Minibinder designs against a mycobacterial YbaB/EbfC protein

The target was a DNA-binding protein of the YbaB/EbfC family from Mycobacterium, possibly a single domain of it. The site spanned a pair of strands, the turn between them and the neighbouring helices.

Target sequence: MTEAGTNRVGNRFDTAMSDDEYTAAFLKQTEMVQAAVAAFHADCERRSEELGPFGDDVQATLNRDGHLEDLYIDPTALTRYTHLELEDVITDALRGGAERLGAVLVETWHDHYEAENSPIRELLEE

Starting binder, 81 residues: MPSELRFNLSGNEPLSADPDGIRADFLTDEDGNVYLVISDDDEAILFRFEKDDDGNFVGVTSAEVVSADELAPYVPVDDLL

The two are predicted to dock like this:
Amino acid sequence: MTEAGTNRVGNRFDTAMSDDEYTAAFLKQTEMVQAAVAAFHADCERRSEELGPFGDDVQATLNRDGHLEDLYIDPTALTRYTHLELEDVITDALRGGAERLGAVLVETWHDHYEAENSPIRELLEE
Amino acid sequence: MPSELRFNLSGNEPLSADPDGIRADFLTDEDGNVYLVISDDDEAILFRFEKDDDGNFVGVTSAEVVSADELAPYVPVDDLL
Repeated sequence: MTEAGTNRVGNRFDTAMSDDEYTAAFLKQTEMVQAAVAAFHADCERRSEELGPFGDDVQATLNRDGHLEDLYIDPTALTRYTHLELEDVITDALRGGAERLGAVLVETWHDHYEAENSPIRELLEE
Repeated sequence: MPSELRFNLSGNEPLSADPDGIRADFLTDEDGNVYLVISDDDEAILFRFEKDDDGNFVGVTSAEVVSADELAPYVPVDDLL
């Protein structure tokens, strides 16, 4: 059999993966990573929606991108606070909402990165 | 007074990724219109507060997103109520 003469130049491994087999394995790994990233983003969306409004007299609702979707101010706040105090209450609700969202997104990333057989961790670590 | 002061936002208005940069201010323009302004270093969301003829707040009529640099002509309110 003359297959010994058909070895590719520079191929030192007789059992080496063919170019087609290598391409298929690479594409499968890529699809697994893309699915894991999509699952991460879907979980971020789910957890951010579950947070709901942040605050008491002033309630801020942020989406997963940190965009303000809704701002509520208790009508009695206009008479209970000076305008400078109300500015501070609104500022605190917005910052607190943004901080809470950021913490949830970081926690979600860690959950997905630390998952057993995480494709994301496998890719980033080697 | 309205029973609810709610600023429903069409199109999701962005806020800074850095919470420490976010602030709210009550400002007036040259014409005396009152706004609640939510801003960061780059952008601001202006919610126009409407007053009736007696000077009482009756609601919010609009929101506008502008560059933070466009806030220069606005000044702090003296008194909201």

In the starting model, the binder's first strand paired with target L71 and I73, and its second strand lay against the target helix bearing E87, I90 and T91. All structures and effects on binding were computed, and none was measured. Each design made replacements in the binder and was compared with the reference, the best design up to that point.

Design 1. Replacing N with D at position 12, D with E at 78 and L with Q at 81 left predicted binding about the same. All three sat in loops. Position 12 stayed off the target, and 78 still only grazed target H83. Binder L81 had rested against target L78 and T79, whereas the polar glutamine just brushed T79 and Y81. Binder D20 lost its backbone hydrogen bond to target R95, along with its proximity to the like-charged E99. The reference was unchanged.

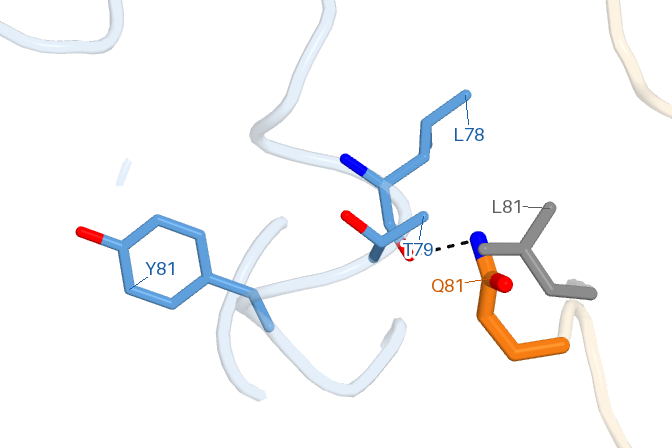
L to Q at position 81 near target L78, T79 and Y81, with the old side chain gray, the new one orange and target residues blue. In every panel, a dashed line is a polar contact in that particular model; the description keeps to bonds found in a majority of the models.

Design 2. With I to V at position 22, the binder was predicted to bind worse. This loop residue kept its contact with target L94 and its backbone hydrogen bond to R95, and now also leaned on R95. Binder D20 lost the same interactions as in design 1, where predicted binding had held, so the contacts did not explain the decline. The valine was not kept.

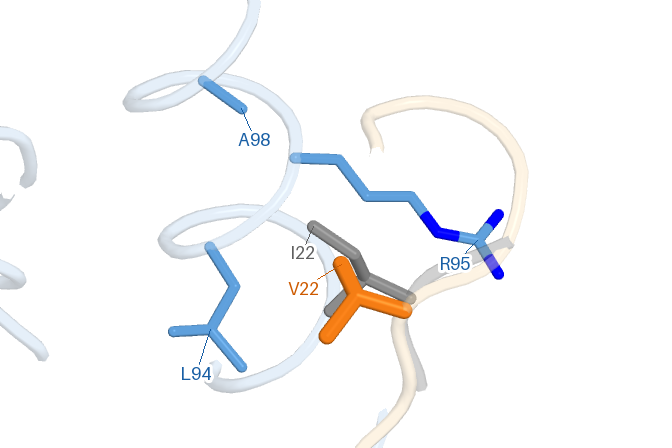
I to V at position 22, with target L94, R95 and A98.

Design 3. F to A at position 7 gave a design predicted to bind worse. In the first strand, F7 had made a backbone hydrogen bond with target L71 and covered L71 and I73 with its ring. The alanine variant adopted another pose, with position 7 against target H83. The ring probably helped hold the paired strands in place, and it was retained.

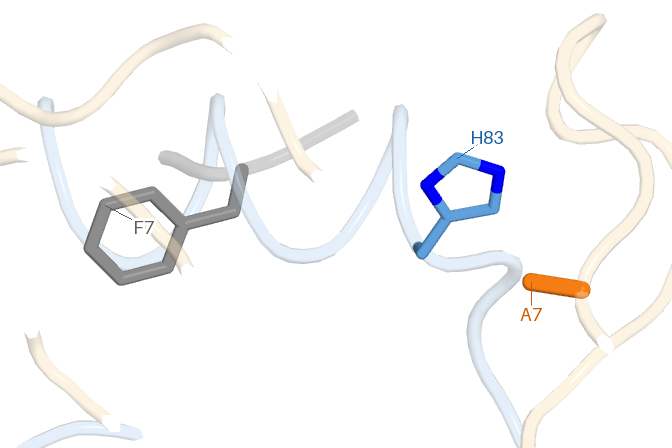
F to A at position 7 with target H83, the old binder overlaid on the new pose.

Design 4. I to L at position 45 made no real difference to predicted binding. This fourth-strand residue went from no lasting contact to a faint one with target L68. Binder F26 also reached target H83, and binder F57 reached target L78, without evident benefit. The reference stood.

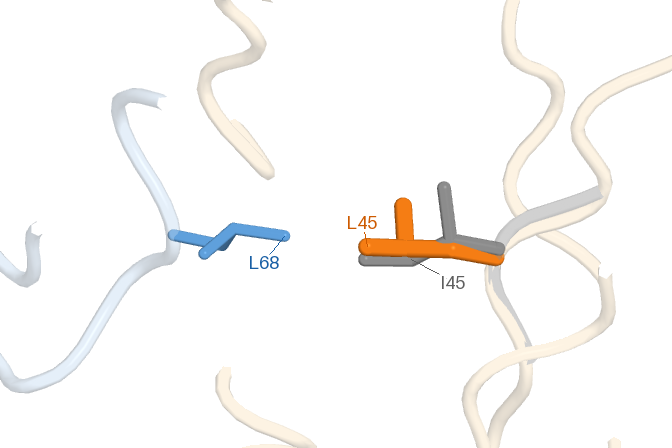
I to L at position 45, with target L68.

Design 5. After A to P at position 24, the binder was predicted to bind far worse. A24, in the second strand, had sat against target I90 and made a backbone hydrogen bond to T91. The variant could not be placed with confidence. Proline lacks an amide hydrogen and adds a rigid ring, which probably did not suit so close an approach to the helix. Alanine stayed.

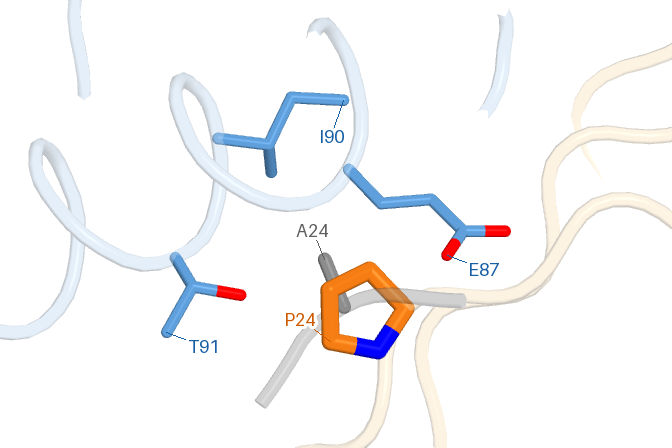
A to P at position 24, with target E87, I90 and T91.

Design 6. The design with P to N at position 14 was predicted to bind better. The proline had lain against target H67, which the asparagine only skimmed, but the loop beyond it engaged. Binder S16 hydrogen-bonded to H67, and binder A17 met target L62 and formed a backbone hydrogen bond with G66. Binder P19 and D20 lost their interactions with target R95, and D20 no longer sat near E99. Removing the proline probably freed the loop to settle along the target's turn. This became the reference.

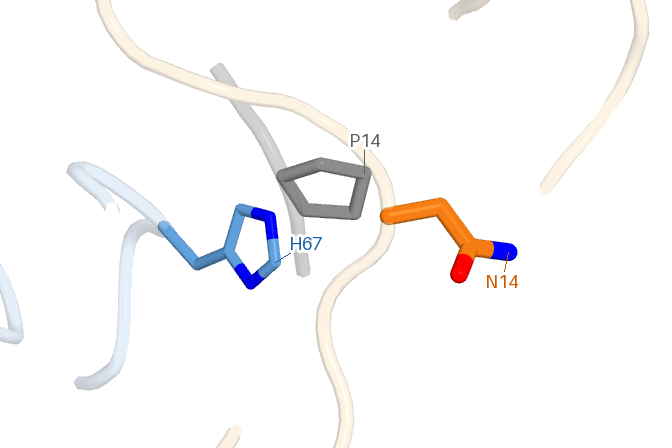
P to N at position 14, with target H67.

Design 7. L to A at position 36 was predicted to make binding far worse. L36 had reached from the third strand to target I90, and without it no reliable pose emerged. The short alanine may have left a cavity at the interface or weakened the binder's own core. Leucine was kept.

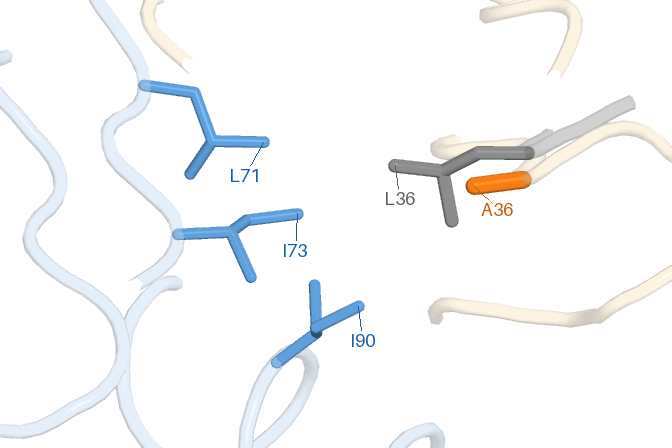
L to A at position 36, with target L71, I73 and I90.

Design 8. A design combining F to S at position 7, I to L at 38 and D to Q at 79 was predicted to bind far worse. In the reference, F7 had covered target L71 and I73, third-strand I38 had met target L94, and loop residue D79 had grazed target H83. The variant's placement was uncertain. Losing the ring was a plausible cause, given design 3, though the other replacements could have contributed. None was adopted.

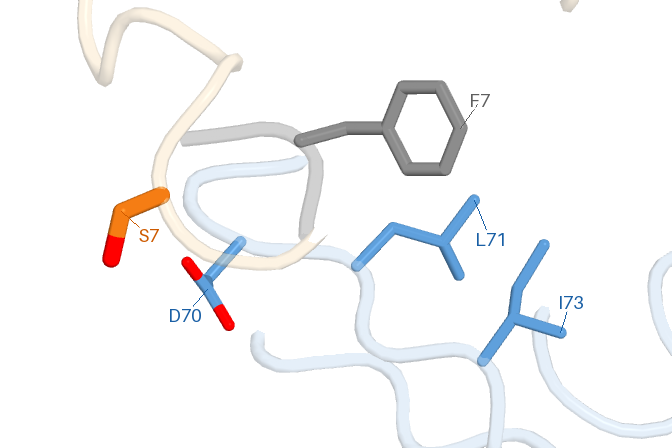
F to S at position 7 with target D70, L71 and I73, the variant overlaid on the earlier design's pose.

Design 9. With F to W at position 7, N to K at 8 and I to K at 22, the binder was predicted to bind far worse. The pose shifted. Tryptophan kept the backbone bond to target L71 and the contact with I73, but no longer covered L71. K8 gave up the asparagine's hydrogen bond to target D70, and K22 left target L94 and R95. Binder L5, S16 and A17 also lost contacts. A larger ring and a charge facing a leucine could each have been disruptive. All three were dropped.

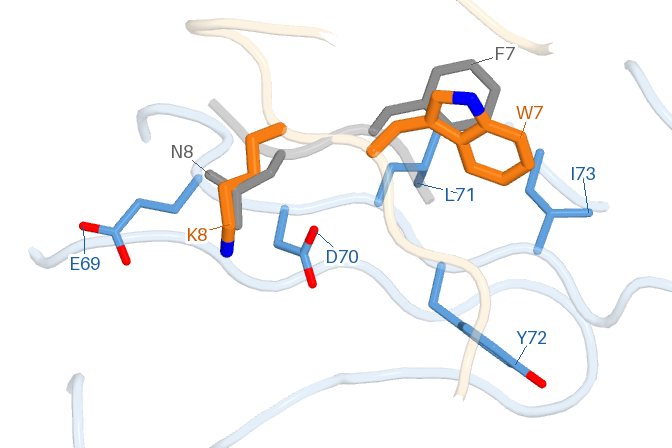
F to W at position 7 and N to K at 8, with target E69, D70, L71, Y72 and I73.

Design 10. Three loop replacements, E to Y at position 13, P to A at 19 and D to G at 78, were together predicted to worsen binding. Y13 gained a backbone hydrogen bond with target L68. Position 19 traded contact with target A98 and E99 for a backbone bond to R95, while 78 still grazed target H83. Binder F26 gained contact with H83, but binder L80 lost it, and binder S16 and L5 let go of target H67 and P75 respectively. The new bonds apparently did not offset the losses, and the reference stood.

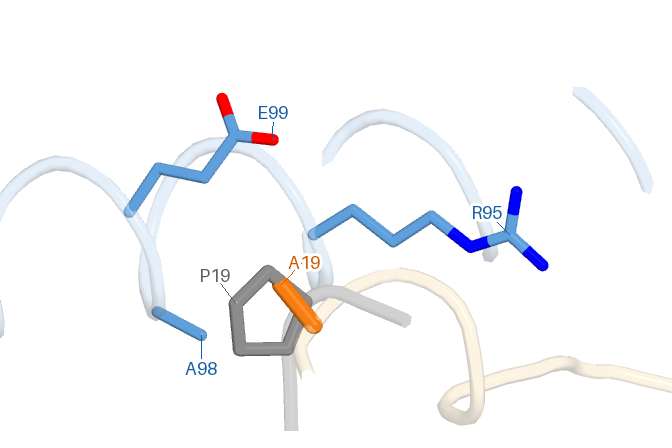
P to A at position 19, with target R95, A98 and E99.

Design 11. S to E at position 16, A to L at 17 and I to V at 22 produced a design predicted to bind better. E16 lay along target G66 and H67 in place of the serine's hydrogen bond, and binder N14 drew closer to H67. L17 kept the backbone bond with target G66 and extended its reach from L62 to L68 and L94 as well. V22 held target L94 and R95. Filling the leucine-lined patch from position 17 was the likeliest benefit, especially as V22 alone had been unfavourable, but it was not isolated. All three entered the new reference.

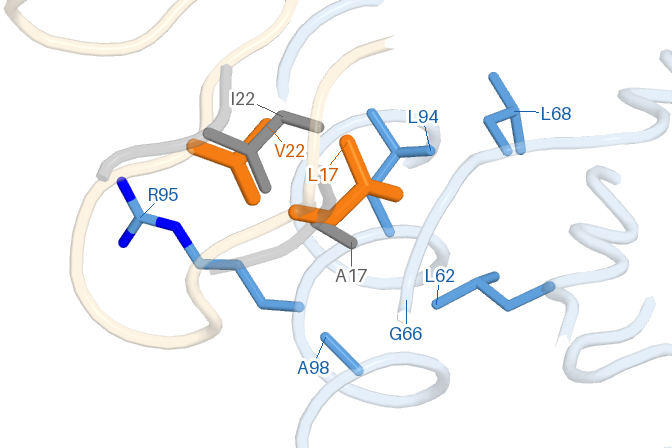
A to L at position 17 and I to V at 22, with target L62, G66, L68, L94, R95 and A98.

Design 12. Predicted binding was worse with L to V at position 15, D to F at 25 and L to Q at 81. Loop position 15 remained marginal to the target's turn. In the second strand, F25 lay against target E87, removing a like-charge pairing. Q81 left target L78, which binder F57 now reached, and binder N8 lost its hydrogen bond to target D70. Relieving the repulsion was not enough to carry this set, which was discarded.

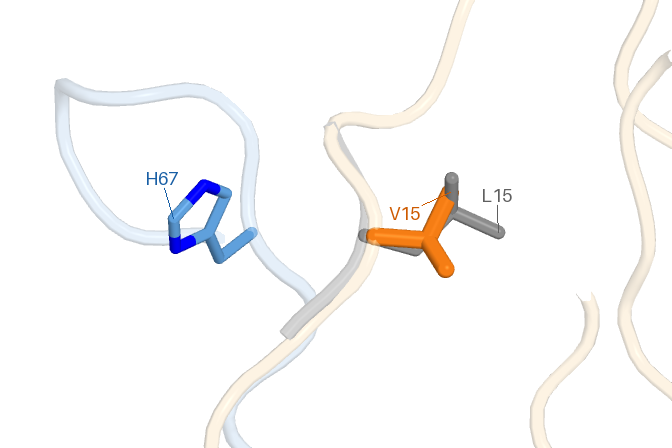
L to V at position 15, with target H67.

Design 13. The combination of R to L at position 6, F to Y at 7 and L to F at 80 was predicted to bind worse. R6 had lain across target D70 and Y72 and formed a salt bridge with D70, which leucine could not do. Y7 lost the backbone bond to target L71 and retained only glancing contacts. Near the binder's end, F80 added target L78 to its contact with H83. The loosened first strand probably outweighed that gain, and the reference was kept.

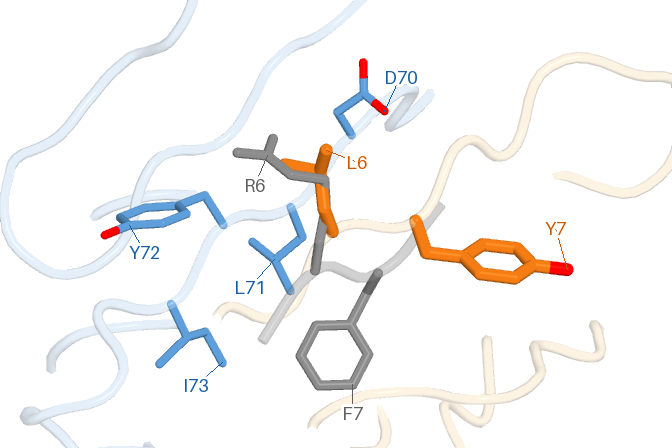
R to L at position 6 and F to Y at 7, with target D70, L71, Y72 and I73.

Design 14. L to Y at position 5, L to K at 17 and L to F at 81 gave a binder predicted to bind far worse. L5 had made a backbone bond with target I73 and nestled against I73 and L78, whereas Y5 lay against L71. K17 lost the leucine patch and the bond to target G66, as might be expected of a charge at a nonpolar surface. Binder N8, N14 and E16 lost contacts too. New contacts from binder F81 to target H83 and from binder P19 to target R95 did not compensate. Nothing was carried forward.

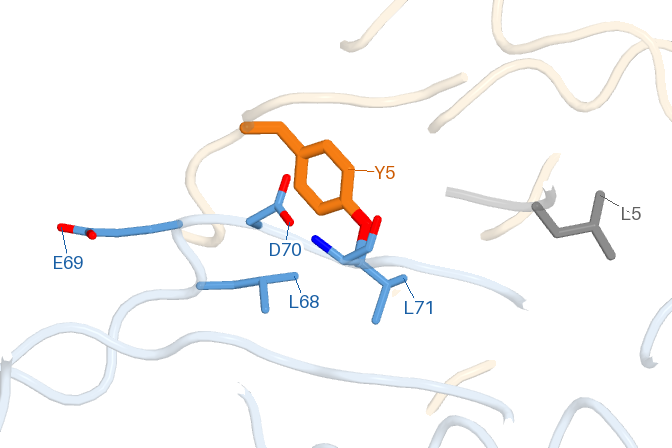
L to Y at position 5 with target L68, E69, D70 and L71, the old binder overlaid on the new pose.

Design 15. With N to F at position 14, P to T at 19 and D to F at 25, the binder was predicted to bind far worse. In the reference, N14 had met target H67, P19 had met target A98 and E99, and D25 had been near target E87. The variant had no dependable pose, so contacts could not identify the cause. The set was rejected.

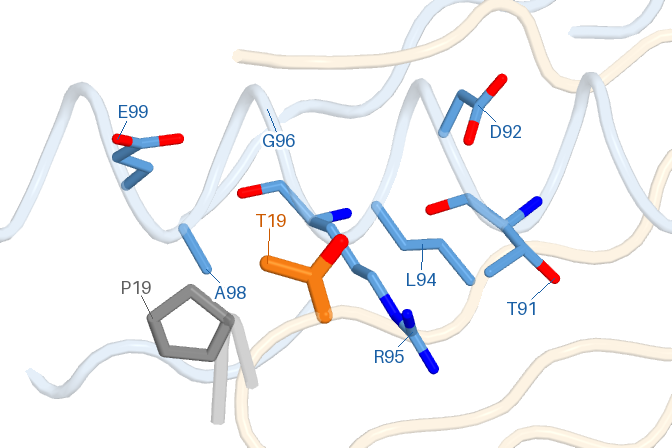
P to T at position 19 with target L94, R95, A98 and E99, the variant overlaid on the earlier design's pose.

Design 16. Replacing L with T at position 5, L with H at 17 and L with I at 81 was predicted to leave binding far worse. T5 lost the backbone bond with target I73 and only brushed that region. H17 left the leucine patch and just grazed target G66. I81 came off target L78, which binder F57 reached instead. As in design 14, more polar residues at 5 and 17 probably undid nonpolar anchors, though their shares could not be separated. The reference stood.

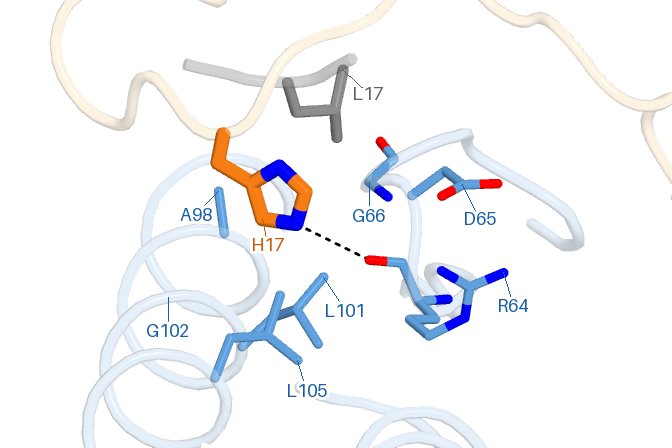
L to H at position 17 with target R64, D65, G66 and A98, the old binder overlaid on the new pose.

Design 17. A to Y at position 24 was predicted to make binding far worse. Where alanine had fitted against target I90 and T91, tyrosine yielded no trustworthy complex. Together with the proline result, this suggested little room between the binder's strand and the target's helix. Alanine was retained.

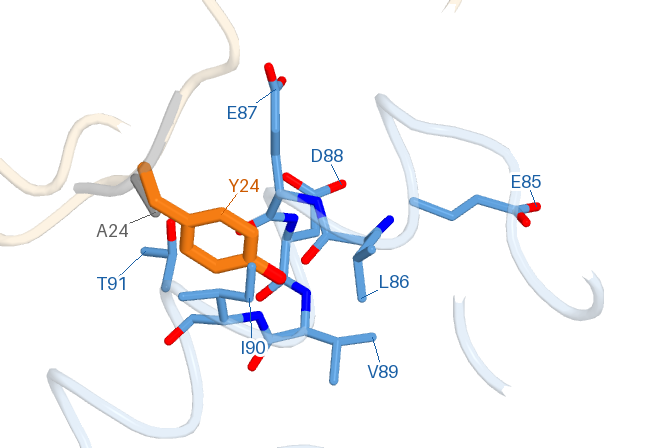
A to Y at position 24 with target E87, I90 and T91, the variant overlaid on the earlier design's pose.

Design 18. L to Q at position 81, made alone, left predicted binding essentially unchanged. The terminal residue lost its contact with target L78, so that contact appeared dispensable. This also suggested that the decline in design 12 owed more to its other replacements. The reference was kept.

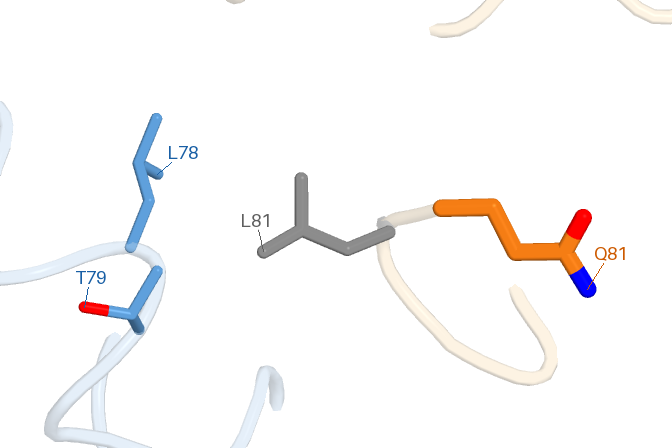
L to Q at position 81, with target L78 and T79.

The best overall was design 11, which carried P to N at position 14, S to E at 16, A to L at 17 and I to V at 22. It was predicted to bind far better than the starting binder, with a confidently modelled interface.

Final sequence: MPSELRFNLSGNENLELDPDGVRADFLTDEDGNVYLVISDDDEAILFRFEKDDDGNFVGVTSAEVVSADELAPYVPVDDLL

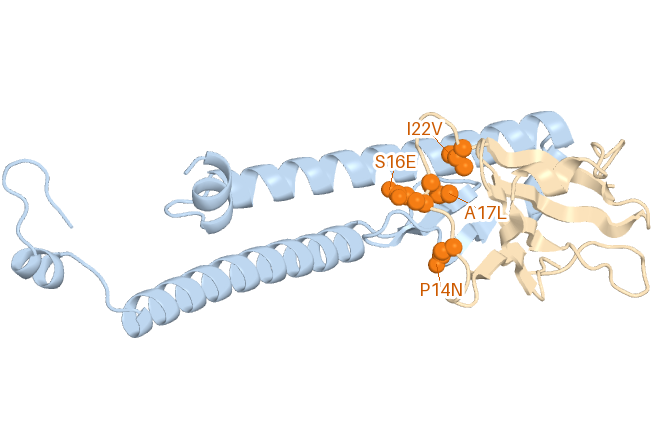
The final complex, with the target pale blue, the binder pale orange and side chains that differ from the start as orange spheres.

The predictions favoured a binder that paired a strand with target L71 and I73 and covered the nonpolar surface beside it. On that strand, phenylalanine at binder position 7 was preferred, and every design that changed it was predicted to bind worse. Leucine at 5, with arginine at 6 and asparagine at 8 facing target D70, was also favoured, though these were changed only in combinations. Against target I90, the predictions called for a small alanine at 24 and a full-sized leucine at 36, with F26 alongside. At the target's turn, they favoured asparagine over proline at 14 and, on combined evidence, leucine at 17 reaching target L62, L68 and L94, with an aliphatic residue at 22. Position 81 tolerated glutamine and 45 tolerated leucine, with no predicted gain. The changes to avoid were proline or bulk at 24, alanine at 7 or 36, and probably polar or charged side chains at 5, 17 and 22.